# Side-chain swaps in a minibinder for a GCN5 family acetyltransferase

A tryptophan sits beside a phenylalanine on one loop of this target, a GCN5 family acetyltransferase from Micrococcales. An 83-residue helical minibinder lies against that loop and the surrounding mix of aromatic and charged residues.

Target sequence: MAEPQPHDQRLHLHPVSPDDWESHRDVRLAMLQDAPDAFWFTYADEAAYDEADWRERIEGAWLVQARDASGVLGSAGLGSHWEPERATTATLFGMYVAPQARGRGVGEALVRAVLEHARRLGKSEVVLEVTSSNTAAETLYARCGFVRSGAVHDHPRRPDLREIEMVHRL

Starting binder: SFDFKRRVEEAIENKDKAALEELFFELRDRAAEDRRARASGSDRALTPEEREDLKDAMRILNKVLYDSGMYYLEKKYEEALAK

All structures and binding changes here are computed by a model, not measured. Each design makes a few swaps in the binder and is compared with the reference, the best design so far. Simultaneous swaps share one outcome, so explanations are inferences.

## Design 1: N62E, E74D

What happens with acids at binder positions 62 and 74?

Result: The pair is predicted to diminish binding. The binder shifts pose: position 62, in helix 3, leaves target W82 for F41, Y49 and a salt bridge with R57, while D74 meets target A38. The new contacts apparently do not repay the move.

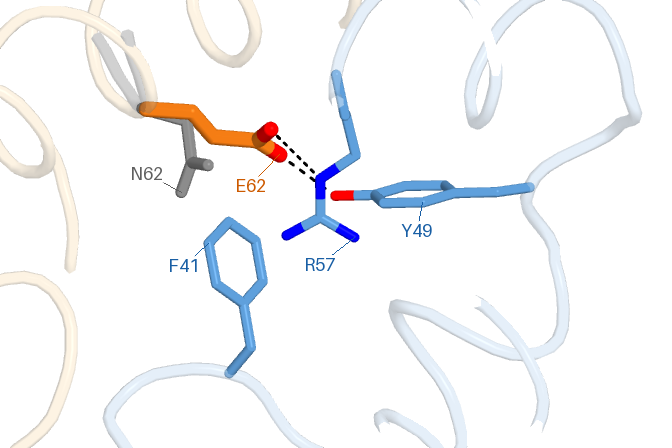
N62E near target F41, Y49 and R57, with the old binder overlaid on the new pose (old side chain gray, new orange, target blue). Dashes in these pictures mark polar contacts in a single prediction; the text follows the consensus of the predictions, so the two can differ.

## Design 2: D67W, M70Q

How do tryptophan at 67 and glutamine at 70 fare?

Result: Predicted binding diminishes. W67 rests against target A38 and W40 but loses the aspartate's hydrogen bond to W40, a polar link that bulk may not replace. Position 70 remains marginal.

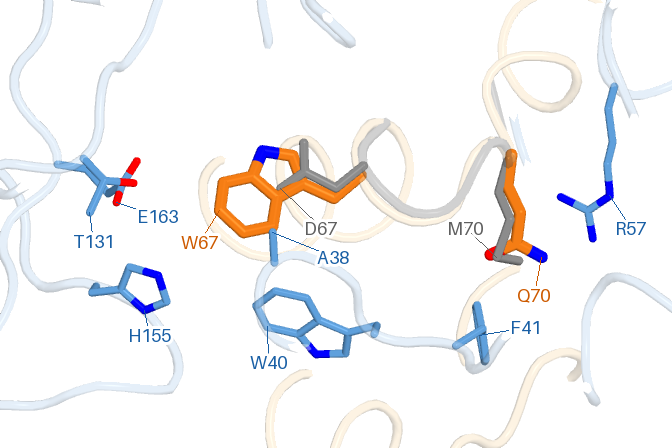
D67W and M70Q with target A38, W40, F41 and R57.

## Design 3: Y71M, E74S, K75N

What follows from rewriting helix 4 this way?

Result: Binding is predicted to diminish sharply, and the model cannot place the binder reliably. Y71 had hydrogen-bonded to target H24 and nestled among R57, I58, A61, L63 and F93. K75 had paired with target E59, an attraction neutral asparagine cannot match.

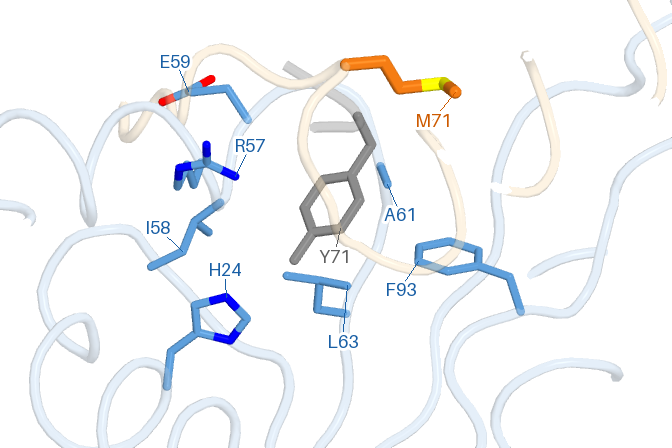
Y71M, overlaid on the earlier pose, with target H24, R57, L63 and F93.

## Design 4: R59Y, K63D, V64L

Can helix 3 exchange two bases and enlarge a valine?

Result: The model predicts greatly diminished binding, with no dependable pose. The swaps remove the bases that paired with target E129 and E163, and D63 would face a like charge. Leucine may also crowd target W40, which V64 touched.

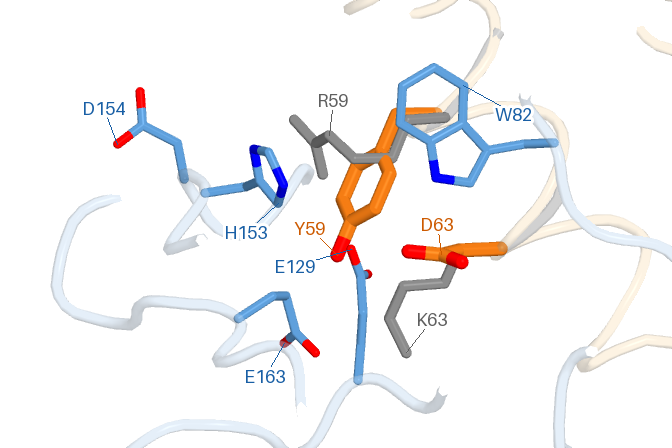
R59Y and K63D, overlaid on the earlier pose, with target W82, E129, H153 and E163.

## Design 5: K55M, K76A

What if two lysines become nonpolar?

Result: Predicted binding diminishes steeply, and the placement becomes uncertain. K55 in helix 3 had formed a salt bridge with target E83, and K76 in helix 4 with target E56. Methionine could still cover target W82, but neither replacement complements an acid.

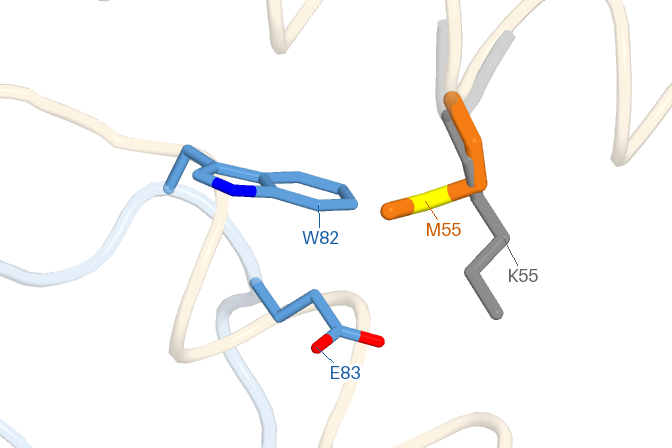
K55M, overlaid on the earlier pose, with target W82 and E83.

## Design 6: R38H, M70Y

What do rings do at two peripheral positions?

Result: Binding is predicted to stay about level. Y70 leans on target F41 and R57 and hydrogen-bonds to Y49, while H38 gives up a faint touch on target E85. Binder D67 loses its hydrogen bond to target W40, perhaps offsetting the gains.

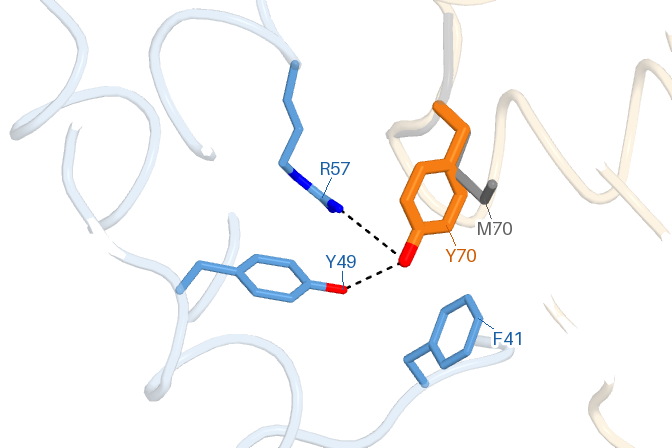
M70Y with target F41, Y49 and R57.

## Design 7: R59K, D67P

Can helix 3 take lysine and proline here?

Result: These swaps are predicted to diminish binding greatly. In an altered pose, K59 pairs with target E56, far from the arginine's partners W82, E129 and H153. P67 only grazes target F93 and, lacking a backbone amide hydrogen, may distort the helix.

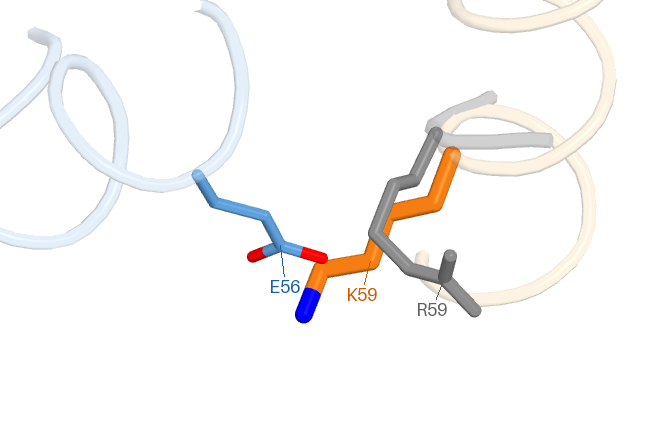
R59K near target E56, with the old binder overlaid on the new pose.

## Design 8: K15Y, R59H, S68Y

Does the site suit more aromatic rings?

Result: Diminished binding is predicted. Both tyrosines reach target W40, but position 68 loses its backbone hydrogen bonds to target R28 and R57. H59 stays beside target W82 and H153, with a hydrogen bond to E129 replacing the salt bridge. Those polar losses may outweigh the added packing.

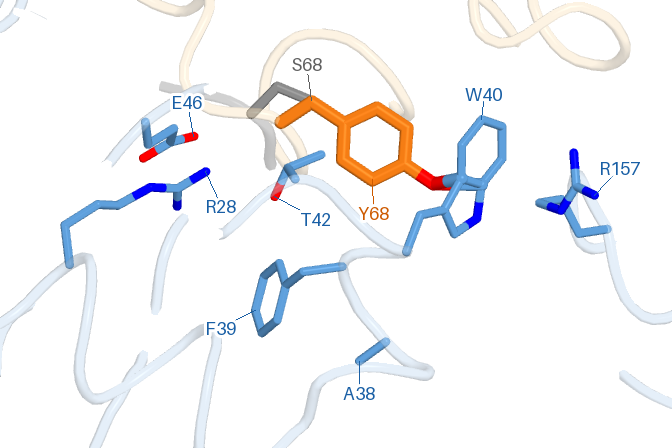
S68Y with target R28, F39 and W40.

## Design 9: K63R, V64I, K75E

How do two conservative swaps and a charge reversal combine?

Result: They are predicted to diminish binding severely, leaving the pose unresolved. E75 puts an acid where lysine paired with target E59, so repulsion is plausible. The larger R63 and I64 could also fit poorly by target E163 and W40.

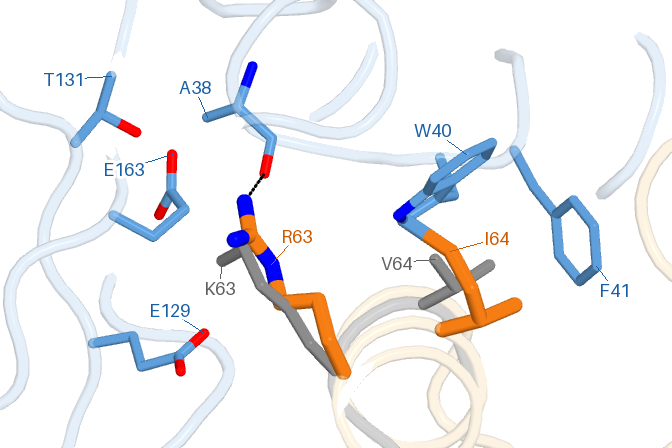
K63R and V64I with target W40, E129 and E163.

## Design 10: M58L, N62Y

What do leucine and tyrosine bring to helix 3?

Result: The pair is predicted to boost binding, and this design becomes the reference. Y62 spreads across target H81 and W82, where asparagine touched only W82; a broad ring plausibly suits this aromatic loop. L58 brushes target W82 and P84. Binder I12, K15 and L20 also gain contacts with target W40, although binder R59 loses its salt bridge.

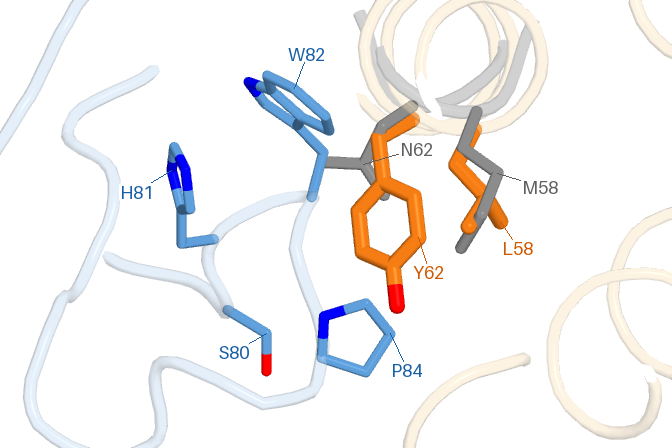
N62Y and M58L with target S80, H81, W82 and P84.

## Design 11: R35N, R59S, Y62T

Will small polar residues serve at these positions?

Result: Predicted binding diminishes drastically, without a trustworthy pose. R35 had reached target E85, R59 had covered target W82 and H153, and Y62 target H81 and W82. The replacements are probably too short to maintain that surface.

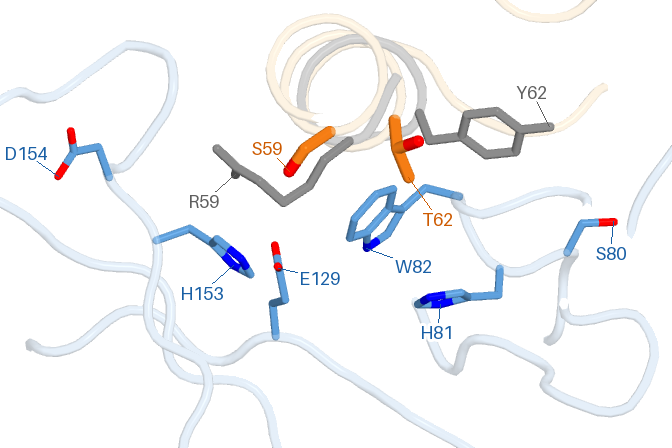
Y62T and R59S, overlaid on the earlier pose, with target H81, W82 and H153.

## Design 12: Y62V, S68V

What about valine at both 62 and 68?

Result: The valines are predicted to diminish binding. V62 keeps target W82 but loses H81. At the end of helix 3, V68 moves its backbone hydrogen bond from target R57 to R28. Binder Y72 also loses its backbone link to target E59, suggesting a less snug fit.

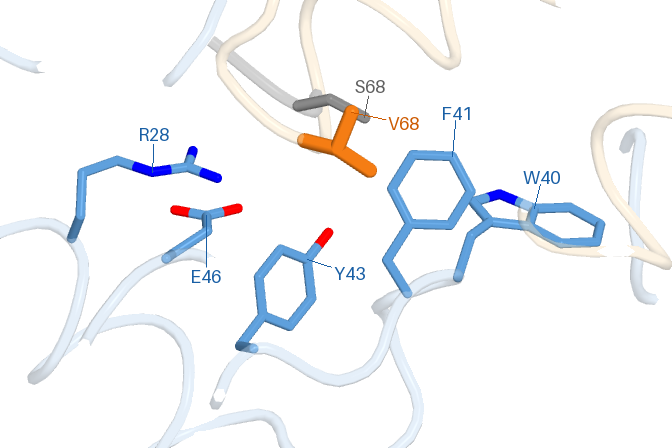
S68V with target R28, W40 and F41.

## Design 13: I12V, L20R

How do helices 1 and 2 respond to these swaps?

Result: The prediction is strongly diminished binding. V12 still touches target W40 but loses the backbone hydrogen bond, and R20 meets target F41 instead of W40. Binder K15 and S68 also leave W40, so the charged newcomer may disrupt the largely nonpolar cradle around that ring.

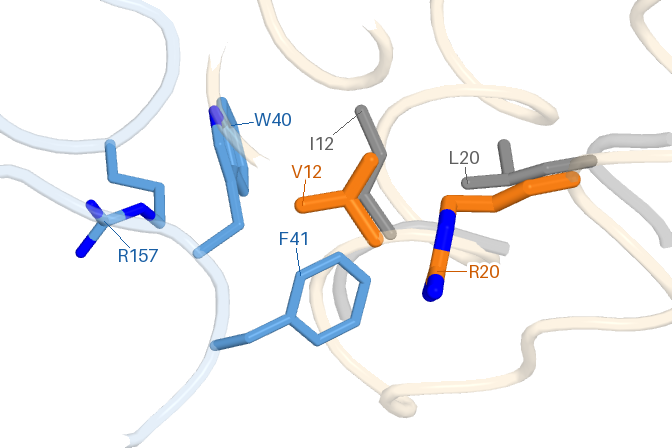
I12V and L20R with target W40, F41 and R157.

## Design 14: I12L, S68I, Y71P

What comes of leucine, isoleucine and proline together?

Result: Binding is predicted to diminish. P71 retains only target A61, giving up R57, L63 and F93, and neighbouring G69 loses its backbone bond to target R57. Proline may be too compact here. L12 loses the backbone bond to target W40, while I68 keeps serine's partners.

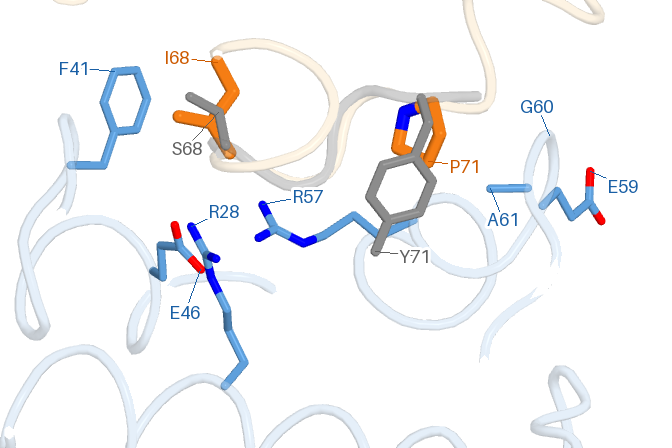
Y71P and S68I with target F41, R57 and A61.

## Design 15: Y66V, E74R

What if position 66 shrinks and 74 turns positive?

Result: The model expects binding to diminish markedly. Y66 lay over target G79 and F93 and hydrogen-bonded to the S80 backbone. Valine, shorter and without a hydroxyl, keeps only F93. R74 reaches target S80, apparently without compensating, and several contacts with target W40 disappear.

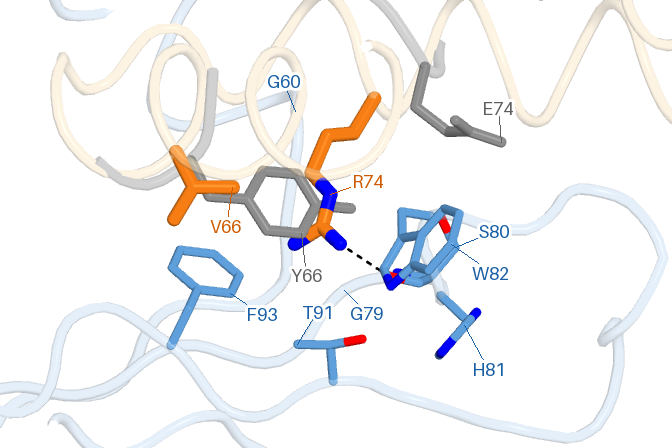
Y66V and E74R with target G79, S80 and F93.

## Design 16: Y62N, Y71R

Can asparagine and arginine stand in for two tyrosines?

Result: This combination is predicted to diminish binding. N62 retains target W82 but loses H81. R71 still lies against target A61, L63 and F93 and adds a hydrogen bond to the R57 backbone. That points tentatively to the missing ring at 62, though arginine's charge could contribute.

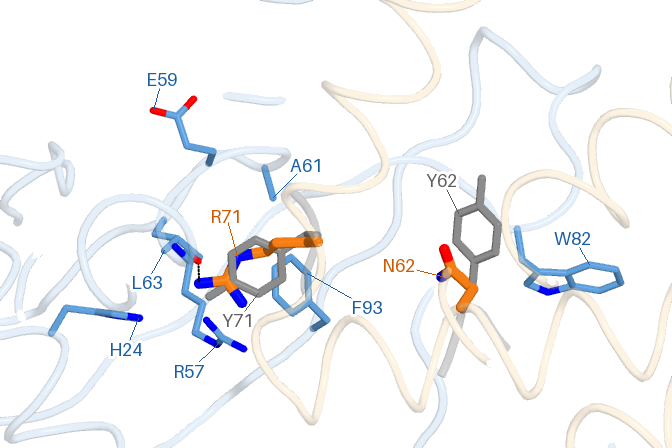
Y71R and Y62N with target R57, L63, W82 and F93.

## Design 17: K63S, E74Q

What happens when two charges become neutral?

Result: A boost in binding is predicted, making this the new reference. Q74 settles against target S80, which glutamate only skimmed; an amide may be easier to shield from water. S63 gives up target P156 and the E163 salt bridge, so that pairing seems dispensable. With several contacts to target W40 also lost, the contacts do not fully explain the gain.

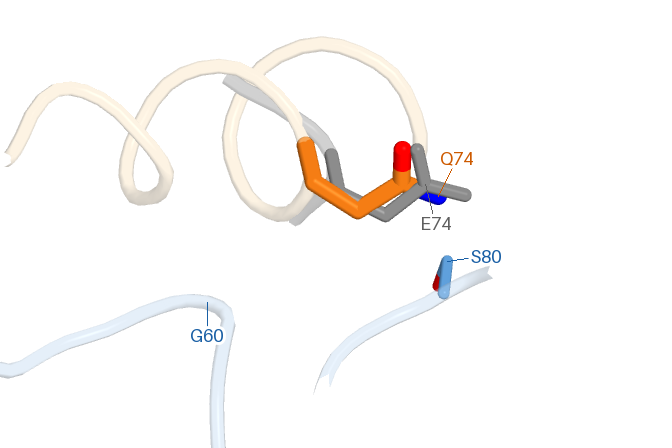
E74Q with target G60 and S80.

## Design 18: K17V, R35I, Y71Q

How do two branched residues and a glutamine fare?

Result: The swaps are predicted to boost binding, and the design becomes the reference. V17 touches target W40 and F41 and removes a positive charge near target R57, plausibly easing repulsion. I35 rests against target E85. Q71 keeps the hydrogen bond to the target R57 backbone and touches G60, A61 and F93, so a ring is not essential there. Binder I12 and K15 regain contacts with target W40.

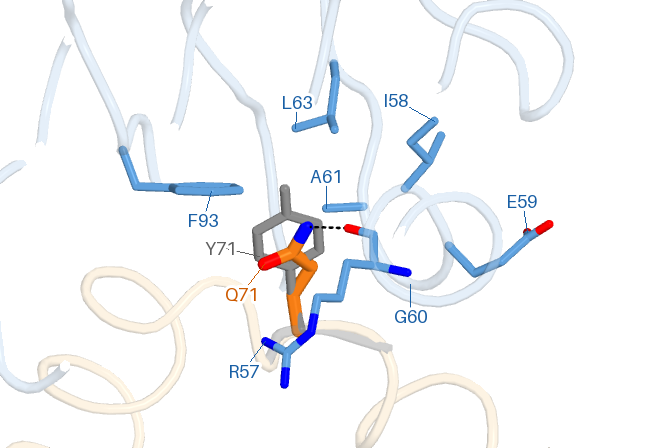
Y71Q with target R57, G60, A61 and F93.

## What the target wants from a binder

Design 18 is the best overall, carrying K17V, R35I, M58L, N62Y, K63S, Y71Q and E74Q. It has a confidently modelled interface and is predicted to bind far better than the start.

Final binder: SFDFKRRVEEAIENKDVAALEELFFELRDRAAEDIRARASGSDRALTPEEREDLKDALRILYSVLYDSGMQYLQKKYEEALAK

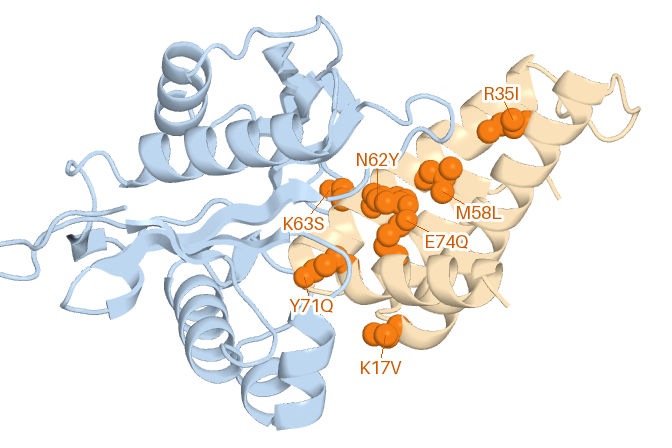
The final complex, with the target pale blue, the binder pale orange and side chains that differ from the start as orange spheres.

Around target W40 and F41, the predictions favor nonpolar binder residues: I12, V17, L20 and V64. Around target W82, they favor L58, the long R59 and a tyrosine at 62. Binder Y66 supplies both a ring for target F93 and a hydroxyl for the S80 backbone.

At the junction of helices 3 and 4, they favor keeping D67, S68 and G69, whose backbones hydrogen-bond to target R28 or R57. Glutamine suits 71 and 74, and serine suffices at 63. Binder K55, K75 and K76 complement target E83, E59 and E56.

The predictions argue against replacing R59 or those lysines, enlarging 64 or 68, shrinking Y62 or Y66, charging position 20, and putting proline at 67 or 71. Every swap was tested alongside others, so these preferences are firmest where several designs agree, as at positions 59, 62 and 68.